# Editing an antibody Fv against holo-[acyl-carrier-protein] synthase

The target was holo-[acyl-carrier-protein] synthase from Anaeromyxobacter dehalogenans: MILGLGLDVVEVARIQRILAGPPARAERFLARVFAPAERAYCDARQDRATRYAARFAAKEAAVKALGTPEGVRWLDLVVERGTGAPSLALDGVAADAARRMGVARVHLTLTHDGGVAVAAVILEGAGP

The starting binder was an antibody Fv: VH: QVQLQESGPGLVKPSETLSLTCTVSGFDISRSELHWVRQAPGKGLEWLGVIFSGGDTDYNTPFTSRLTISVDTSKNQFSLKLSSVTAADTAVYYCAWEMIGYLLHWGQGTLVTVSS VL: EIVLTQSPDFQSVTPKEKVTITCRASQSVGSELHWYQQKPDQSPKLLIKHANSLQSGIPSRFSGSGSGTDFTLTINSLEAEDAATYYCQQSDGDPLTFGQGTKLEIK

Predicted complex (target, then binder):
Amino acid sequence: MILGLGLDVVEVARIQRILAGPPARAERFLARVFAPAERAYCDARQDRATRYAARFAAKEAAVKALGTPEGVRWLDLVVERGTGAPSLALDGVAADAARRMGVARVHLTLTHDGGVAVAAVILEGAGP
Amino acid sequence: QVQLQESGPGLVKPSETLSLTCTVSGFDISRSELHWVRQAPGKGLEWLGVIFSGGDTDYNTPFTSRLTISVDTSKNQFSLKLSSVTAADTAVYYCAWEMIGYLLHWGQGTLVTVSS
Amino acid sequence: EIVLTQSPDFQSVTPKEKVTITCRASQSVGSELHWYQQKPDQSPKLLIKHANSLQSGIPSRFSGSGSGTDFTLTINSLEAEDAATYYCQQSDGDPLTFGQGTKLEIK
Repeated sequence: MILGLGLDVVEVARIQRILAGPPARAERFLARVFAPAERAYCDARQDRATRYAARFAAKEAAVKALGTPEGVRWLDLVVERGTGAPSLALDGVAADAARRMGVARVHLTLTHDGGVAVAAVILEGAGP
Repeated sequence: QVQLQESGPGLVKPSETLSLTCTVSGFDISRSELHWVRQAPGKGLEWLGVIFSGGDTDYNTPFTSRLTISVDTSKNQFSLKLSSVTAADTAVYYCAWEMIGYLLHWGQGTLVTVSS
Repeated sequence: EIVLTQSPDFQSVTPKEKVTITCRASQSVGSELHWYQQKPDQSPKLLIKHANSLQSGIPSRFSGSGSGTDFTLTINSLEAEDAATYYCQQSDGDPLTFGQGTKLEIK
């Protein structure tokens, strides 16, 4: 059973401007929004702004799917890499909200093209 | 339930330091990004600065030399100090709690008048 | 700094009318644009978050649209209690900035 759905679009140029801006402010944005592992993954890529944009879209999509639970933080939602497709880990307030909804699985898909990154999140319950 | 309340003196003399406290209840302050925003009488909203959950701060450029924002986690309190005030600093001062970009919970605001 | 310019600065409106307020950003802010209502002697109250997401408890006559640089707040059928000042705010860049405000009065 689908319990929530979220979709979001992030312009890569927006992330590029933050990264090209004052270093101290760029660092605060990155530290506030992305976990260290996410930063390590994105910073290892030539198109790091695109990778950050996709992850930001994923977090925004997840927040929408959860119904914007009060107290949620960007770091409650972490895009993880594995040997396959990226996945989304929930912690803190986001995890508590997902448990209250009865979420058994979180599905994430990411794509980018034409200067934008897009993410979709589906929250699935345990039932048939 | 999250609640914020500003407190401090309503009157401050020119050249002195304006000092305000925001008392927070209903959440763990260590997960908070708390903003200070002010509004001069009849004017719009002006962002002053933020304190991040790690204690780091960022201040609006005109205030970097005069503004200090701090936190006391044992008291669930945030503080604002603005030094060398003038009549231009007369405003209602708000503390506000950010949720992922937007300021969801606001205090009631406290008017500070700078006058001799 | 990202400048947000609202239009109009002031509007006198009749109940039941559709009201449109615009906010233009000096550079793209994506969907990181939020709307607040402030009644006299009150704190601002969040109406719309992330351009088009209605905050819980806000009447459905309020809606938001736009992305990038051009955003709109719409009140579909104005009610007397909607007399207030409205602000947009962006969270894409440092510092956070607000529009100059749009004051709505009821005729």

The site combined helical residues, including R14, R17, R25, R28, R32, E60, V63, W74 and D76, with a loop running from T68 to R73. Binder residues are labelled heavy or light, and numbering is sequential along each chain. Nothing was measured in a lab: all structures and effects on binding were computed. Each variant was compared with its parent, the best design up to that point.

## Light S28->K and light D92->R

After these edits, the predicted affinity was lower. In the parent, light S28 in CDR-L1 hydrogen-bonded to target E11 and R17, while light D92 in CDR-L3 formed a salt bridge with target R14. The variant could not be placed reliably. Adding positive charges near target arginines plausibly caused repulsion, though neither edit was tested alone.

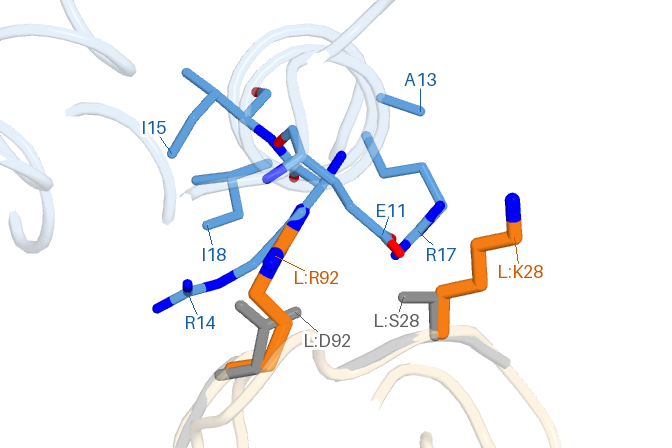
Light S28->K and D92->R are laid onto the parent's pose, with old side chains gray, new ones orange and target residues, including E11, R14 and R17, blue. Dashes in these pictures mark polar contacts in a single prediction; some don't hold up in repeat predictions, and the text doesn't count them.

## Heavy I100->V

This variant was dropped, as it was predicted to bind worse. Heavy I100 in CDR-H3 had nestled against target V63, V72, R73 and W74. Valine is one carbon smaller and may have filled this largely hydrophobic patch less well, but no dependable pose emerged to confirm that.

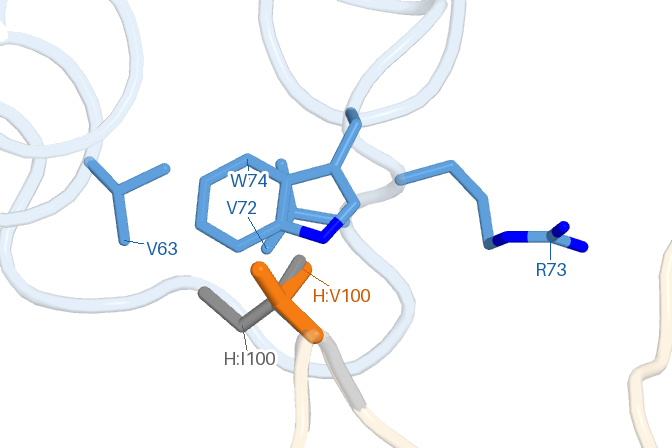
Heavy I100->V is overlaid on the parent's pose beside target V63, V72, R73 and W74.

## Heavy D58->S

The computed outcome for target engagement was a loss. Heavy D58 in CDR-H2 had formed a salt bridge with target R28. The variant's placement was uncertain, but neutral serine cannot supply that charge pairing, which probably explains the result.

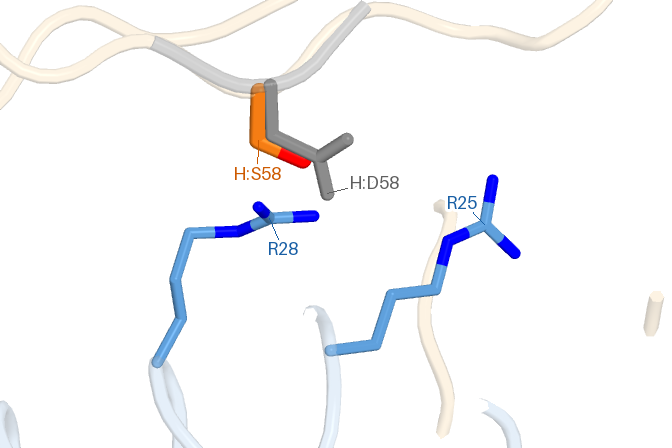
Heavy D58->S is laid onto the parent's pose near target R25 and R28.

## Heavy R31->N and heavy E33->S

The modelled interaction suffered with these CDR-H1 edits. Heavy R31 had made a salt bridge to target D76 and a backbone hydrogen bond to target R73, while heavy E33 paired with target R32 and R73. No clear binding pose remained. Losing complementary charges was the likely cause, with each edit's share unknown.

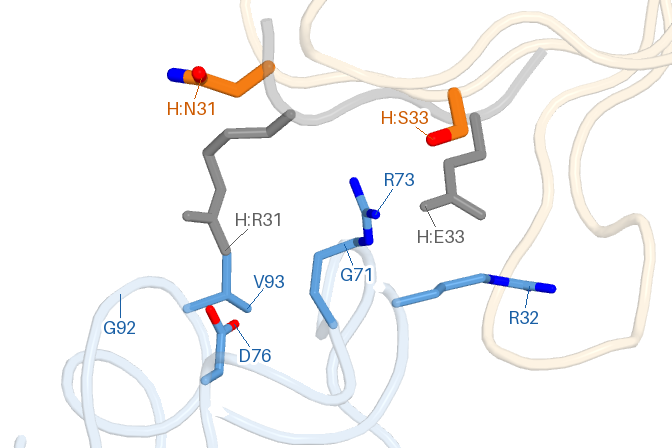
Heavy R31->N and E33->S are overlaid on the parent's pose with target R32, R73 and D76.

## Light E32->Y

After this edit, the predicted affinity was higher, and the variant became the parent. Light E32 in CDR-L1 had held a negative charge close to target E60. Tyrosine instead packed against target R14 and E60 and hydrogen-bonded to both. Relief of charge repulsion is the simplest explanation. Elsewhere, heavy M99 traded target G71 for T68, and heavy I100 lost touch with target V63 and R73.

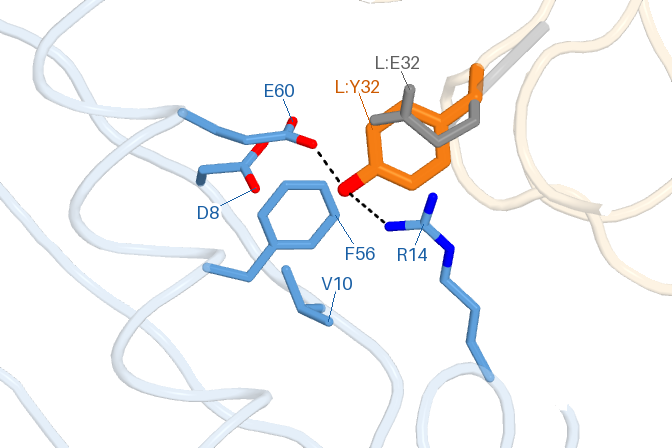
Light E32->Y is shown with target R14, F56 and E60.

## Heavy S30->T and light Y32->F

This variant was predicted to bind far worse and was dropped. Heavy S30 in CDR-H1 had no lasting target contact, whereas light Y32 made hydrogen bonds that a phenylalanine side chain cannot. It is tempting to blame the missing hydroxyl, but with two edits and no trustworthy pose, the cause stayed unresolved.

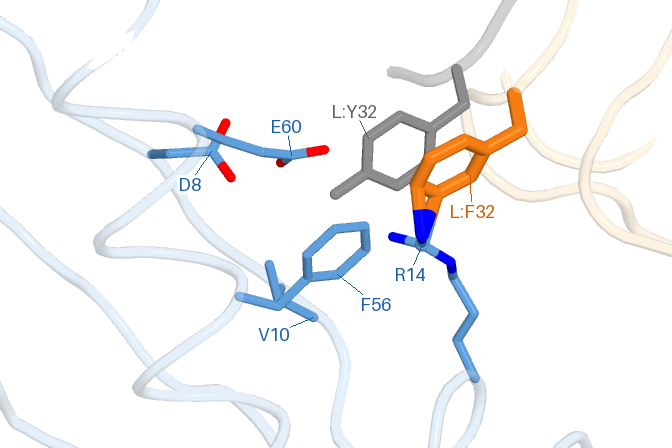
Light Y32->F appears beside target R14, F56 and E60.

## Heavy F52->L and heavy I100->L

The computed outcome was a large improvement, and both edits were carried forward. Heavy L52 in CDR-H2 lay against target R28 and R32, as phenylalanine had. Heavy L100 kept isoleucine's contacts with target V72 and W74 and also reached V63 and R73. The salt bridge from heavy R31 to target D76 reappeared too.

Leucine branches farther from the backbone than isoleucine, which may have suited this patch, although the gain cannot be assigned to either edit alone.

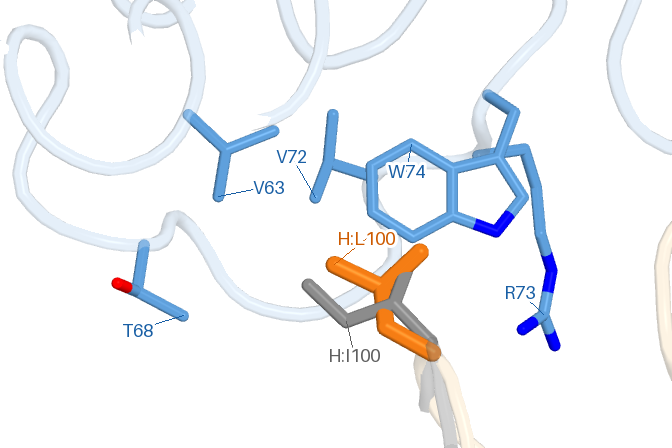
Heavy I100->L is shown among target V63, V72, R73 and W74.

## Light K49->Q

The modelled interaction benefited, making this variant the parent. This framework position only grazed target T68, whether it held lysine or glutamine, so the contacts did not explain the gain. Shedding a positive charge near an arginine-rich site may have helped.

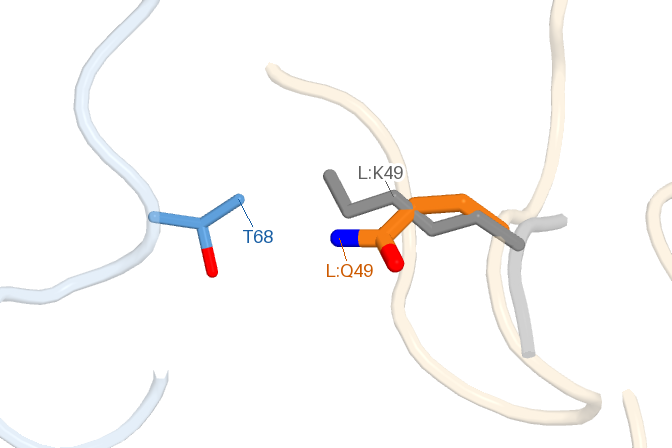
Light K49->Q appears next to target T68.

## Heavy L100->Q

After this edit, the expected affinity was lower. Leucine had touched target V63, V72, R73 and W74, but glutamine kept only W74, and heavy M99 lost its contact with target T68. A polar amide seemed a poor substitute for a hydrocarbon on this patch.

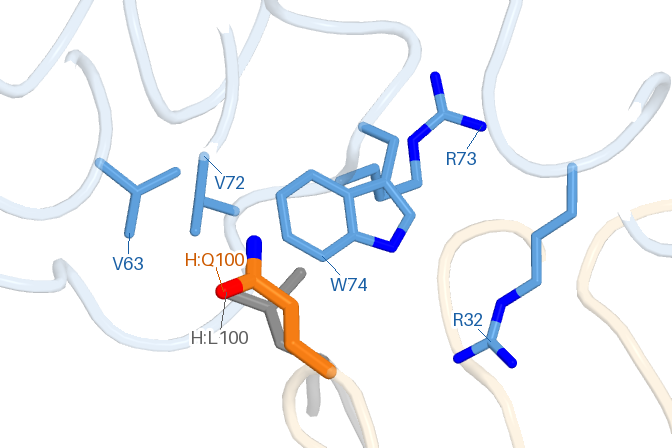
Heavy L100->Q is drawn with target V63, V72, R73 and W74.

## Heavy R31->G and light D92->K

This variant was discarded, with far worse predicted binding. The parent had salt bridges from heavy R31 to target D76 and from light D92 to target R14 and R17. Glycine removed one charged side chain and lysine reversed the other's charge. Either could have been damaging, and the variant settled into no convincing pose.

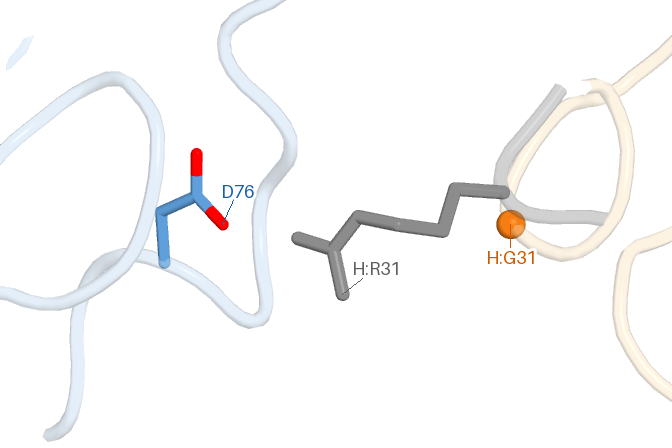
Heavy R31->G is laid onto the parent's pose beside target D76.

## Heavy Y102->K

The predicted outcome for engagement was a large loss. Heavy Y102 in CDR-H3 had only brushed target T68. Lysine made no consistent contact, and heavy M99 also slipped off target T68. These small changes hardly explained so large an effect. The ring may have supported the CDR's shape, or the added charge may have been unfavorable.

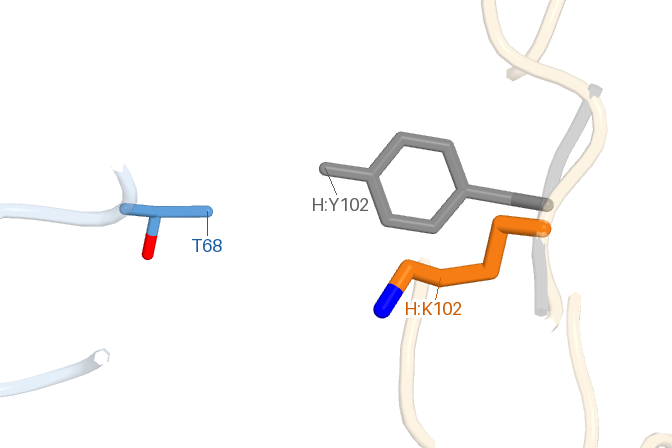
Heavy Y102->K is shown near target T68.

## Heavy R31->H and heavy E98->L

The modelled interaction suffered badly. Histidine at heavy 31 lost the salt bridge to target D76 and the hydrogen bond to target R73, which it now only skimmed. In CDR-H3, heavy L98 made glancing contact with target R32, where glutamate had formed a salt bridge. A new pairing of light D94 with target R28 apparently could not offset the combined losses.

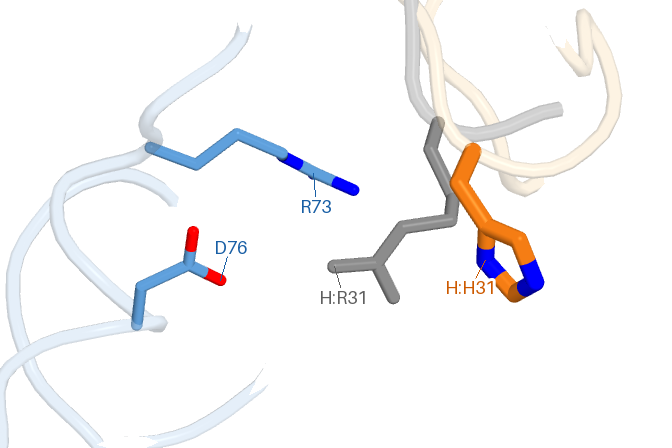
Heavy R31->H appears with target R73 and D76.

## Heavy W97->P and heavy L100->F

After these CDR-H3 edits, the predicted affinity was far lower. Heavy W97 had rested on target G71, and heavy L100 on the patch around target V72 and W74. The variant's position could not be established. Proline may have distorted the CDR, phenylalanine may have been too bulky, or both.

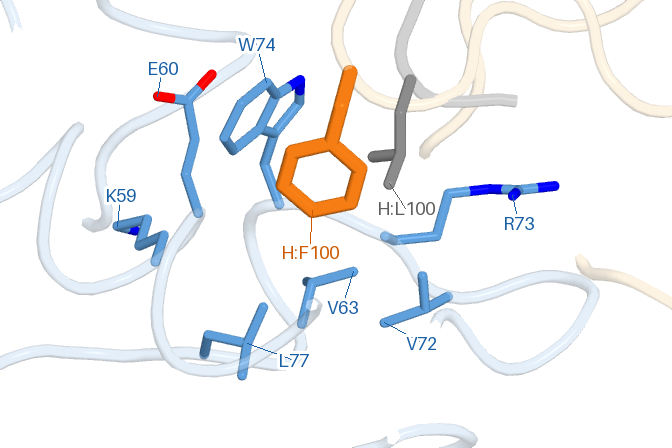
Heavy L100->F is overlaid on the parent's pose among target V63, V72, R73 and W74.

## Light Y32->A

This variant brought no clear gain or loss in predicted binding, so the parent stayed. Light Y32 had packed against target R14, F56 and E60 and hydrogen-bonded to E60, while alanine scarcely reached R14. Light S28 gained hydrogen bonds to target E11 and R17, but salt bridges from heavy R31 to target D76 and from light D92 to target R17 disappeared.

Since alanine did about as well as tyrosine, the earlier gain here probably owed more to removing glutamate than to adding a ring or hydroxyl.

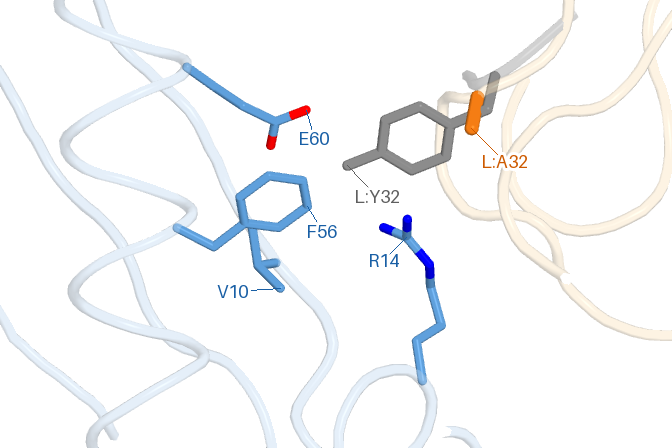
Light Y32->A is drawn with target V10, R14, F56 and E60.

## The final design

The best design carried heavy F52->L, heavy I100->L, light E32->Y and light K49->Q. It had a confidently modelled interface and was predicted to bind far better than the start.

Its sequence was: VH: QVQLQESGPGLVKPSETLSLTCTVSGFDISRSELHWVRQAPGKGLEWLGVILSGGDTDYNTPFTSRLTISVDTSKNQFSLKLSSVTAADTAVYYCAWEMLGYLLHWGQGTLVTVSS VL: EIVLTQSPDFQSVTPKEKVTITCRASQSVGSYLHWYQQKPDQSPKLLIQHANSLQSGIPSRFSGSGSGTDFTLTINSLEAEDAATYYCQQSDGDPLTFGQGTKLEIK

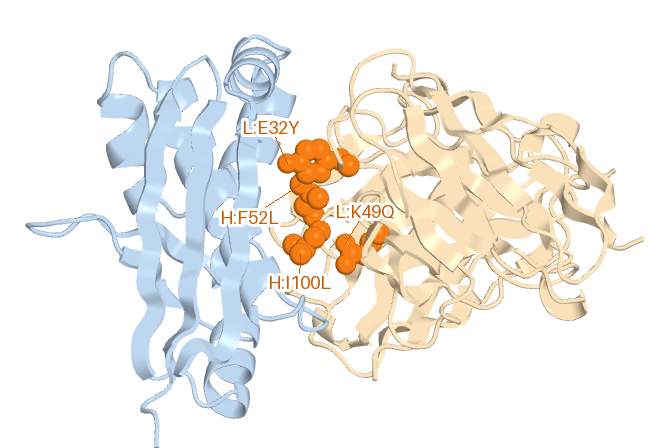
The final complex shows the target in pale blue and the binder in pale orange, with side chains that differ from the start as orange spheres.

## What this target wants

The predictions favored acidic side chains facing the target's arginines: heavy E33 and E98 at target R32, heavy D58 at target R25 and R28, and light D92 at target R14 and R17. Heavy R31 supplied the opposite pairing with target D76. Every variant that disturbed this set fared worse, though only heavy D58 was edited alone.

They also favored a medium-sized aliphatic residue at heavy 100, against target V63, V72 and W74. Leucine did best there, in company with heavy L52. Near target E60, light 32 worked as either tyrosine or alanine, and light 49 did better as glutamine than as lysine.

The predictions argued against glutamate at light 32, valine or glutamine at heavy 100, and lysine in place of heavy Y102. Paired edits also cast doubt on positive charge at light 92, proline at heavy 97, and phenylalanine at heavy 100 or light 32.